User: The target is a GNAT family N-acetyltransferase from the Terrabacteria group.

Target sequence: MTRFDLSAQSGEITIRPLSAADYEVWFTGFENRGPSQNPYDDGRMDMSICSPEWFEGLVAKHQEFALADKQYIFGVFNESGEHLGMLDVVTLERGSFQWCEIGYLIHNQFWRRGYAYHALQALLKLLDTELNFHRVEAHVSDGNEPSMGLLKKLGFTYEGVRKNFIYEGDAWVDKHIYSLNLNEREPN

Starting minibinder: EKKLTKKEVKKHIKTLLTLQRNESRISVEEVLKFVKKEQGIDPESDDVGDITLEDLRDAFFKFLDSR

Computed backbone of the complex, before any changes:
């Protein structure tokens, strides 16, 4: 594959990789965020470091990682072409595992419109049918009830807590493990 | 020209990591040490010297390539 261009839709939501042409809508999505609404929302970010030239480099890096099966990053777009947020997929192990970890963010000015649900529905289709994953995990911080609720709505199963699992914010922190097994096909 | 503080440098690195979706797999400190090394600053010191936004932009992709 000489370019990663997988796309999917759910409801009014399209997910696809970024291209250089997306700079303005991508920048606007981040720039228009409101203040942080909870500990799991970064709120406003200082985008002054993100020049168009730097963005072209970001797009190229996203392509490189996707072609190497290391990481897949999708922009989330609505029908009017607004950049709503991002999805990421990290390949944890192939072979007999076909296993990935996912993350998502939706810019806080777009919350409470079902966008995260549809973005993740579209992603799960690609993970199953195009990227040949079996097991999908989401690792959720203590107290992030909205994320836990969303994952349950998408059919994820709670498997437990990994104590002191990752170093974040100057400490080793717990993560709650949610999983979804997409299919029963034999690994290819 | 306006000099970036250590806090400002770390904040920009955090932004770049978030936009690359690596903030949970790469620490701000790893990137900061790499940038210091690229700029001839002792990676273990508390000093960020005269690191600029352009230095951070350039070094970030070099850091990713070195991984």
């Amino acid at each position: 594959m000489t370019r990663f261009d997988l796309s999917a839709q759910s409801g009014e939501i399209t997910i696809r990789p970024l291209s250089a042409a997306d700079y303005e809508v991508w920048f606007t999505g981040f720039e228009n965020r409101g203040p942080s609404q909870n500990p799991y929302d970064d709120g406003r970010m200082d985008m002054s470091i993100c020049s168009p030239e730097w963005f072209e480099g970001l797009v190229a890096k996203h392509q490189e990682f996707a072609l190497a099966d290391k990481q897949y990053i999708f922009g989330v777009f609505n029908e009017s072409g607004e950049h709503l947020g991002m999805l990421d997929v990290v390949t944890l192990e192939r072979g007999s595992f076909q296993w990935c970890e996912i993350g998502y963010l939706i810019h806080n000015q777009f919350w409470r419109r079902g966008y995260a649900y549809h973005a993740l529905q579209a992603l799960l289709k690609l993970l199953d049918t195009e990227l040949n994953f079996h097991r999908v995990e989401a690792h959720v911080s203590d107290g992030n009830e909205p994320s836990m609720g969303l994952l349950k709505k998408l059919g994820f199963t709670y498997e437990g807590v990994r104590k002191n699992f990752i170093y974040e914010g100057d400490a080793w922190v717990d993560k709650h493990i949610y999983s979804l097994n997409l299919n029963e096909r034999e690994p290819n | 020209e306006k000099k970036l503080t250590k806090k400002e440098v770390k904040k920009h690195i955090k932004t770049l990591l978030t936009l690359q979706r690596n903030e949970s797999r790469i620490s701000v400190e790893e990137v900061l040490k790499f940038v210091k090394k690229e700029q001839g600053i002792d990676p273990e010191s508390d000093d960020v010297g005269d690191i600029t936004l352009e230095d951070l932009r350039d070094a970030f992709f070099k850091f990713l390539d070195s991984r």

Structures and outcomes here are computed, not measured, so every verdict on binding rests on a predicted interface.

The first step is Leu16→Ile/Leu64→Pro. The binder's Leu16, in helix 1, touches the target's Ile49 and Trp54, and its Leu64, in helix 3, touches the target's Lys61. What happens?

Expert: The pair is predicted to weaken binding. Ile16 keeps the same partners, but Pro64 has no lasting contact, and neighboring Asp65 loses its salt bridge to target Lys61. Proline may distort the helix, though either change could contribute.

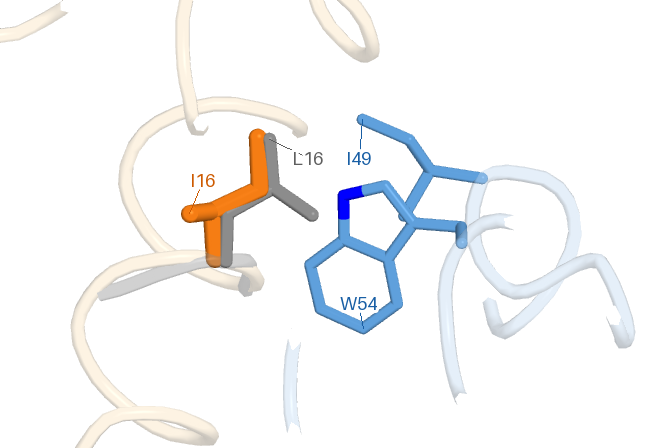
Leu16→Ile beside Ile49 and Trp54, with the old side chain gray, the new one orange and target residues blue. These views use one predicted model apiece and draw its polar contacts as dashes; the text follows the consensus of the predictions, so the two can differ.

User: What about Leu19→Asn? This helix 1 leucine lies against the target's Trp26, Phe30, Met45, Met47 and Trp54.

Expert: Predicted affinity is about the same, so the starting design remains the current lead. Asn19 touches only the tryptophans. Shedding hydrophobic contact at no evident cost suggests that leucine is an imperfect fit.

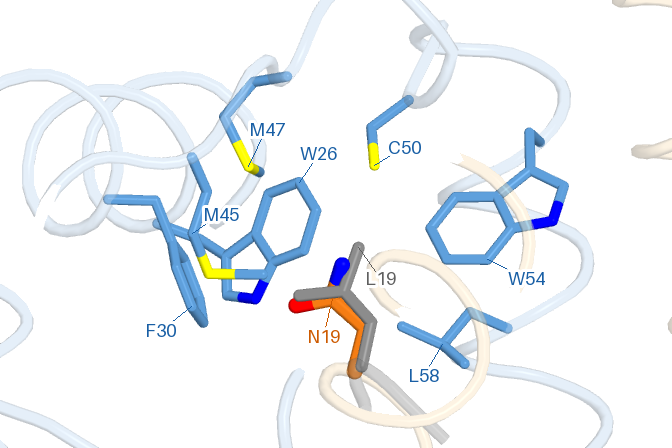
Leu19→Asn among the target's Trp26, Phe30, Met45, Met47 and Trp54.

User: And Lys11→Ala/Leu53→Phe? Lys11 grazes the target's Asp46, while Leu53, in helix 3, rests against its Ile49.

Expert: The ranking hardly moves, and neither change is kept. Ala11 has no steady partner. Phe53 adds contact with target Ser48, but binder Arg57 loses its hydrogen bond to that residue's backbone, so gains and losses may cancel.

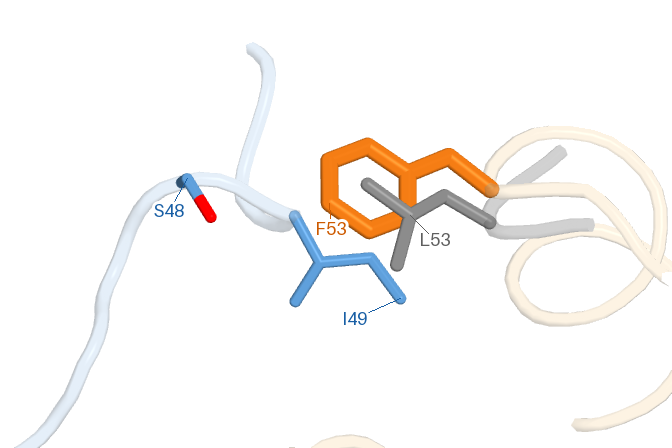
Leu53→Phe beside the target's Ser48 and Ile49.

User: How does Leu19→Val fare, replacing that same leucine among the target's aromatics and methionines?

Expert: It is predicted to bind better and becomes the current lead. Val19 keeps target Trp26, Phe30 and Trp54 while drawing back from the methionines. Along the helix, binder Lys11 meets target Asp46, Lys14 forms a salt bridge with Asp42, and Thr15 reaches Ile49. A compact side chain may let the helix settle while still offering the rings a nonpolar surface, which asparagine does poorly.

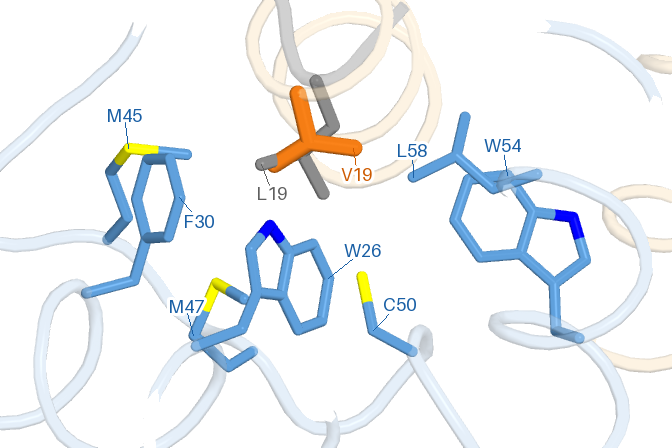
Leu19→Val with the target's Trp26, Phe30, Met45, Met47 and Trp54.

User: Next is Arg57→Glu/Asp65→Tyr, in helix 3. Arg57 hydrogen-bonds to the backbone of target Ser48 and Ile49 and lies against Ile49 and Trp54. Asp65 pairs with target Lys61, near the like-charged Glu64.

Expert: Predicted affinity falls sharply. Glu57 retains only the Ile49 contact, and Tyr65 touches Lys61 without a salt bridge. Glutamate cannot donate hydrogen bonds to backbone carbonyls as arginine does, a plausible cause, but this step cannot separate the two losses.

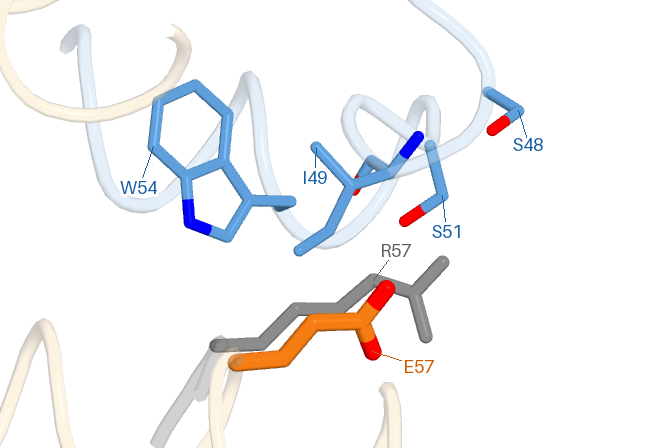
Arg57→Glu near the target's Ser48, Ile49, Ser51 and Trp54.

User: What does His12→Tyr do? The histidine, in helix 1, touches the target's Ile49.

Expert: It comes out level in the prediction and is not adopted. Tyr12 keeps Ile49 and hydrogen-bonds to target Asp46 and Ser48. Elsewhere, binder Arg21 and Leu64 lose contacts, which might offset the gain.

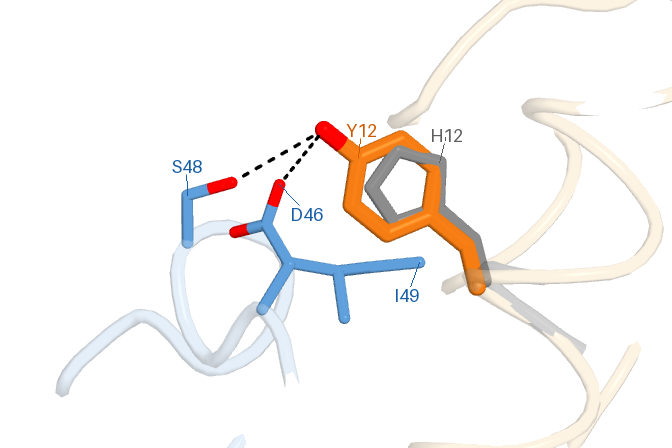
His12→Tyr with the target's Asp46, Ser48 and Ile49.

User: And Val19→Leu/Leu53→Val? Val19 sits against target Trp26, Phe30 and Trp54, and Leu53 against Ile49.

Expert: This ranks lower than the current lead. Leu19 regains the methionines, but binder Lys11 lets go of target Asp46, and Thr15 of Ile49. Val53 still touches Ile49. Undoing the earlier valine gain probably explains the drop, although Val53 may share in it.

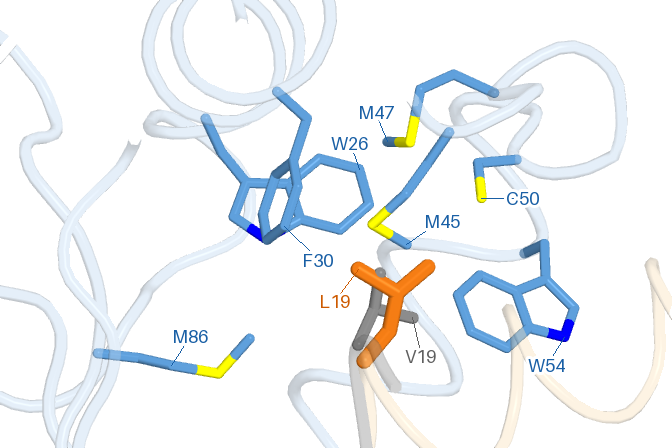
Val19→Leu among the target's Trp26, Phe30, Met45, Met47 and Trp54.

User: What about Leu53→Tyr/Arg57→Ile? Both binder residues touch target Ile49, and the arginine also has Trp54 and its backbone hydrogen bonds.

Expert: The design comes out far behind in the prediction. Tyr53 gains a hydrogen bond to target Ser48. Ile57 still touches Ile49 and Trp54, but its side chain cannot bond to the backbone. Suspicion again falls on losing the arginine, again with a second change present.

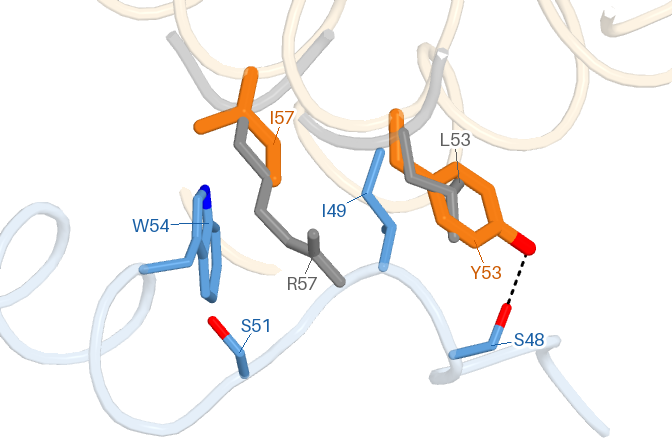
Leu53→Tyr/Arg57→Ile beside the target's Ser48, Ile49, Ser51 and Trp54.

User: Now Arg21→Gly/Arg67→Gln. Arg21, in the loop after helix 1, contacts target Ile73, Met86 and Leu105, forms a salt bridge with Asp88 and makes a backbone hydrogen bond to Gln71. Arg67, at the binder's end, has no stable partner.

Expert: Together they are predicted to strengthen binding, and both join Val19 in the current lead. Gly21 only brushes the target's strands, and Gln67 stays free. Binder Gln20 now hydrogen-bonds to target Gln71 and makes a backbone hydrogen bond to His62. Glycine may relieve crowding or let the loop bend more easily, outweighing the lost salt bridge, but neither change is tested alone.

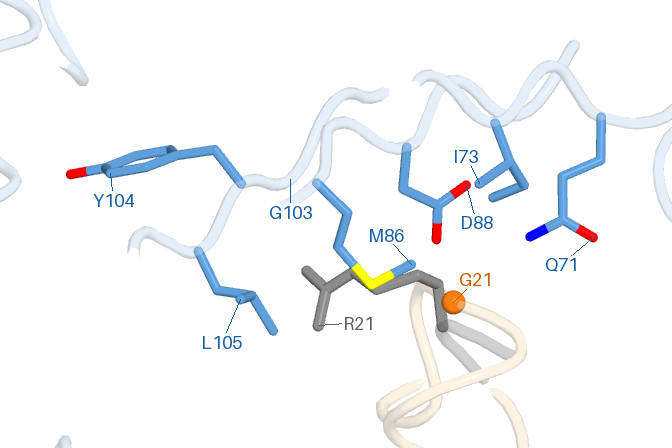
Arg21→Gly facing the target's Gln71, Ile73, Met86, Asp88 and Leu105.

User: How about Asn22→Leu/Lys37→Arg? Asn22, in that loop, makes a backbone hydrogen bond to target Asp88. Lys37, in helix 2, holds nothing on the target.

Expert: Predicted binding is essentially unchanged, so both are left behind. Leu22 loses that bond and only skims target Gln71, while Arg37 stays unengaged. Contacts reshuffle around binder Val19 and Gln20, perhaps compensating.

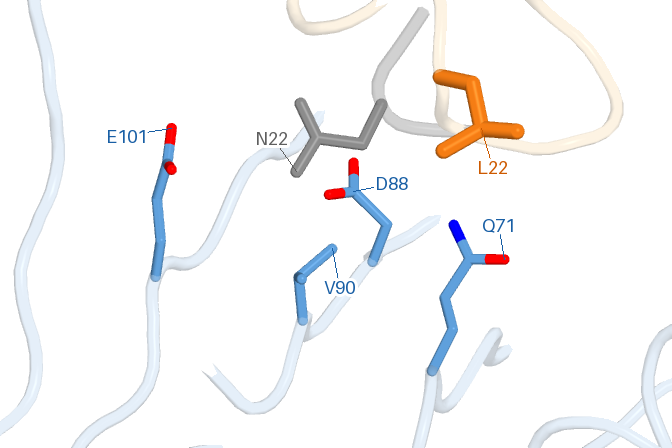
Asn22→Leu near the target's Gln71, Asp88, Val90 and Glu101.

User: And Ser27→Pro, at a binder loop position without regular target contact?

Expert: It ranks about level, and the current lead stands. Pro27 reaches target Tyr167, while binder Thr15 loses a hydrogen bond to the backbone of Asp46. Proline often sits well against aromatic rings, but no net benefit shows here.

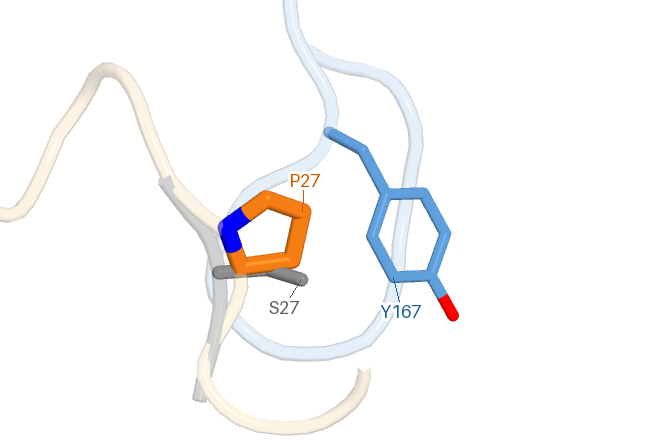
Ser27→Pro beside the target's Tyr167.

User: What if His12→Tyr is made in this lead, where the histidine still touches target Ile49?

Expert: Again the prediction barely shifts, and histidine stays. Tyr12 makes the same hydrogen bonds to target Asp46 and Ser48, now without losses elsewhere, which weakens the earlier idea of an offset. These bonds may merely replace ones to water.

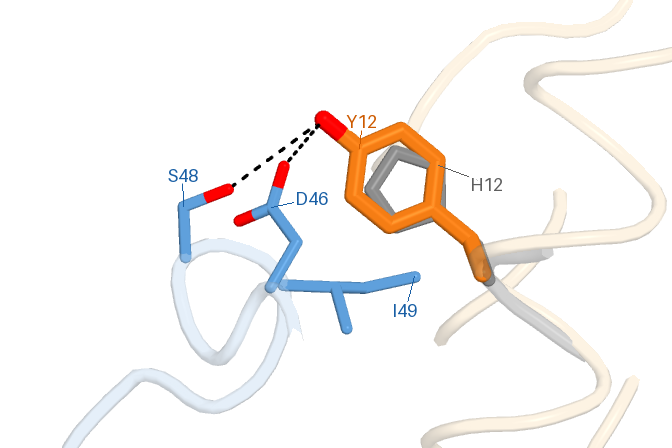
His12→Tyr next to the target's Asp46, Ser48 and Ile49.

User: What about Arg57→Ile alone? The arginine still bonds to the backbone of target Ser48 and Ile49 and leans on Trp54.

Expert: It is predicted to bind much worse. Ile57 preserves contact with Ile49 and Trp54, but the hydrogen bonds vanish, and binder Thr15 and Leu56 lose Ile49. This change suffices for a large drop, suggesting that arginine pins the target loop where neighboring binder residues can grip it.

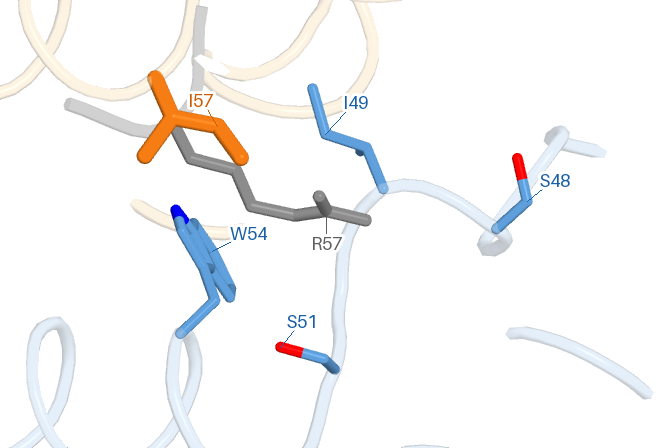
Arg57→Ile with the target's Ser48, Ile49, Ser51 and Trp54.

User: Then Thr18→Ile/Ser24→Gly? Thr18, in helix 1, touches target Met45, and the loop residue Ser24 just brushes target Ile166 and Glu168.

Expert: Predicted affinity holds roughly steady, and neither is retained. Ile18 keeps Met45 and adds Asp42, while Gly24 remains marginal. A hydrophobic side chain probably gains little from meeting a charged aspartate.

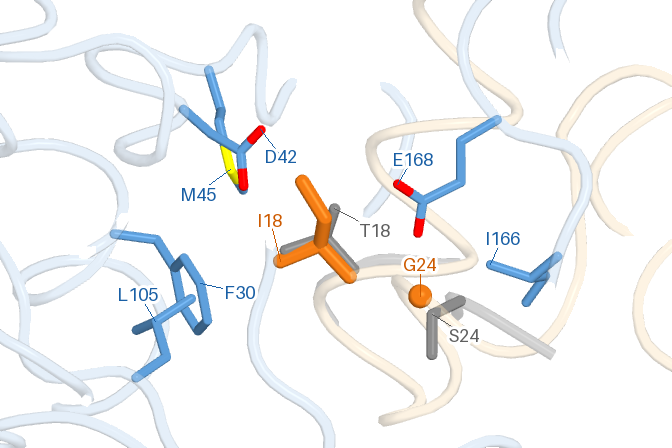
Thr18→Ile/Ser24→Gly with the target's Asp42, Met45, Ile166 and Glu168.

User: How does Thr15→Val do? The threonine touches target Met45 and Ile49 and hydrogen-bonds to the backbone of Asp46.

Expert: It comes out about even in the prediction, so threonine remains. The similarly shaped valine keeps Met45 and Ile49 but has no hydroxyl for the bond. Shape seems to matter more than polarity here.

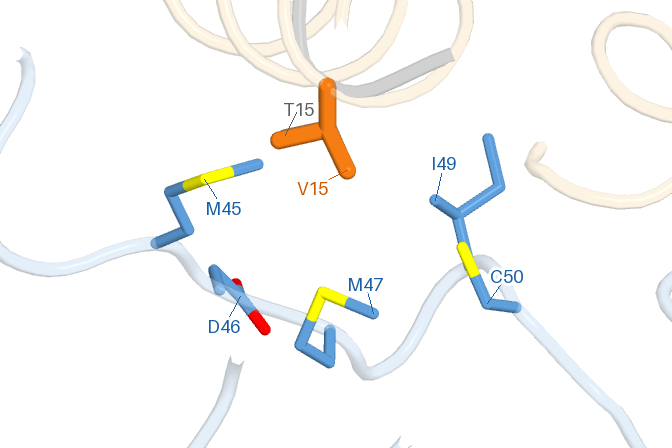
Thr15→Val near the target's Met45, Asp46 and Ile49.

User: And Glu29→Arg, at a helix 2 position with no persistent target contact?

Expert: The ranking stays much the same, as does the current lead. Arg29 finds no steady partner either, so the charge reversal probably lies too far out to matter.

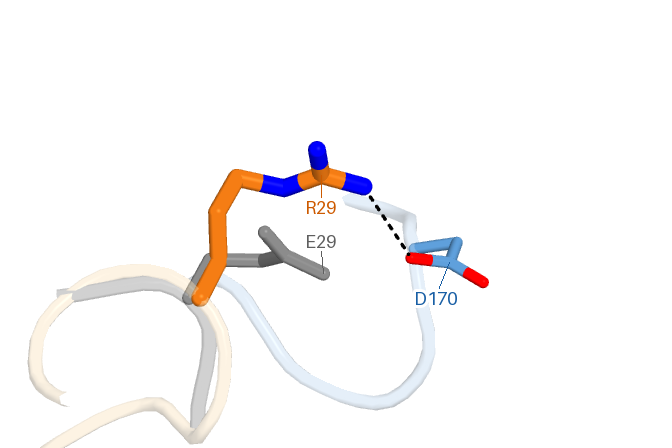
Glu29→Arg with the target's Asp170.

User: What about Val19→Ile? In this lead, the valine touches target Trp26, Phe30, Met47 and Trp54.

Expert: The change is predicted to weaken binding and is dropped. Ile19 keeps those partners and adds target Leu58, but binder Thr15 loses Asp46 and Ile49, and Gln20 loses Leu58. As with leucine, extra bulk seems to cost the neighbors their contacts.

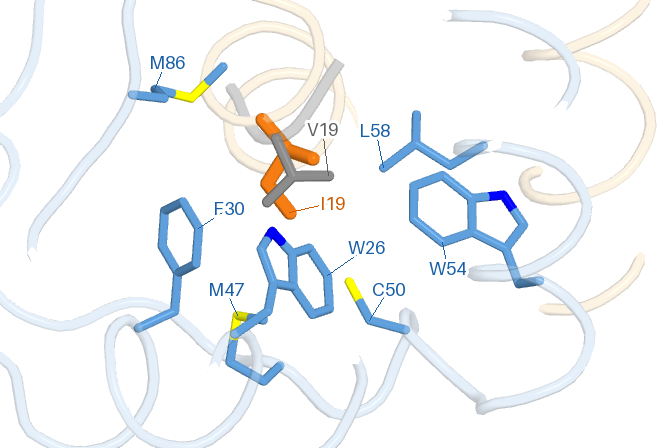
Val19→Ile among the target's Trp26, Phe30, Met47, Trp54 and Leu58.

User: Which design is best overall?

Expert: The one carrying Leu19→Val/Arg21→Gly/Arg67→Gln. It ranks far higher than the start, with a confidently predicted interface.

Final sequence: EKKLTKKEVKKHIKTLLTVQGNESRISVEEVLKFVKKEQGIDPESDDVGDITLEDLRDAFFKFLDSQ

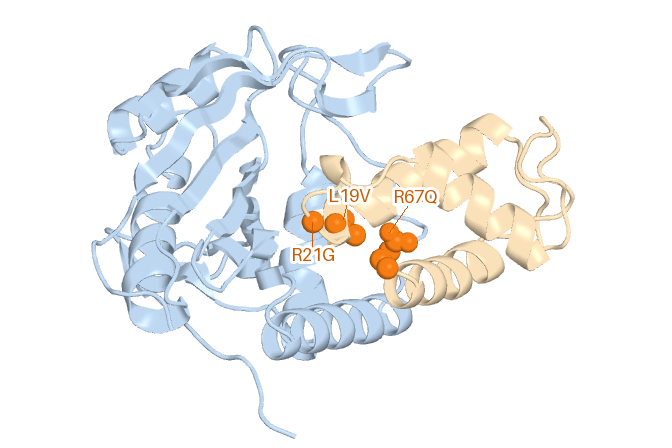
The final complex, with the target pale blue, the binder pale orange and side chains that differ from the start as orange spheres.

User: What does this target want from a binder?

Expert: The predictions favor arginine at binder position 57, bonding to the backbone of the target's Ser48–Ile49 loop, and a small hydrophobic valine at 19, against target Trp26, Phe30 and Trp54. Around these, binder Leu16, Leu53, Leu56, Phe60 and Phe61 supply nonpolar cover for target Ile49 and Trp54, while Lys11, Lys14, Arg25 and Asp65 pair with target Asp46, Asp42, Glu101 and Lys61, though none of these is tested alone. Glycine at 21 is favored in combination with Gln67, and positions 12, 15, 27 and 29 tolerate the substitutions tried.

The predictions argue against replacing Arg57, enlarging Val19 and, less certainly, putting proline at 64 in helix 3. Extra contacts alone do not reliably raise predicted affinity, especially when neighboring residues lose theirs.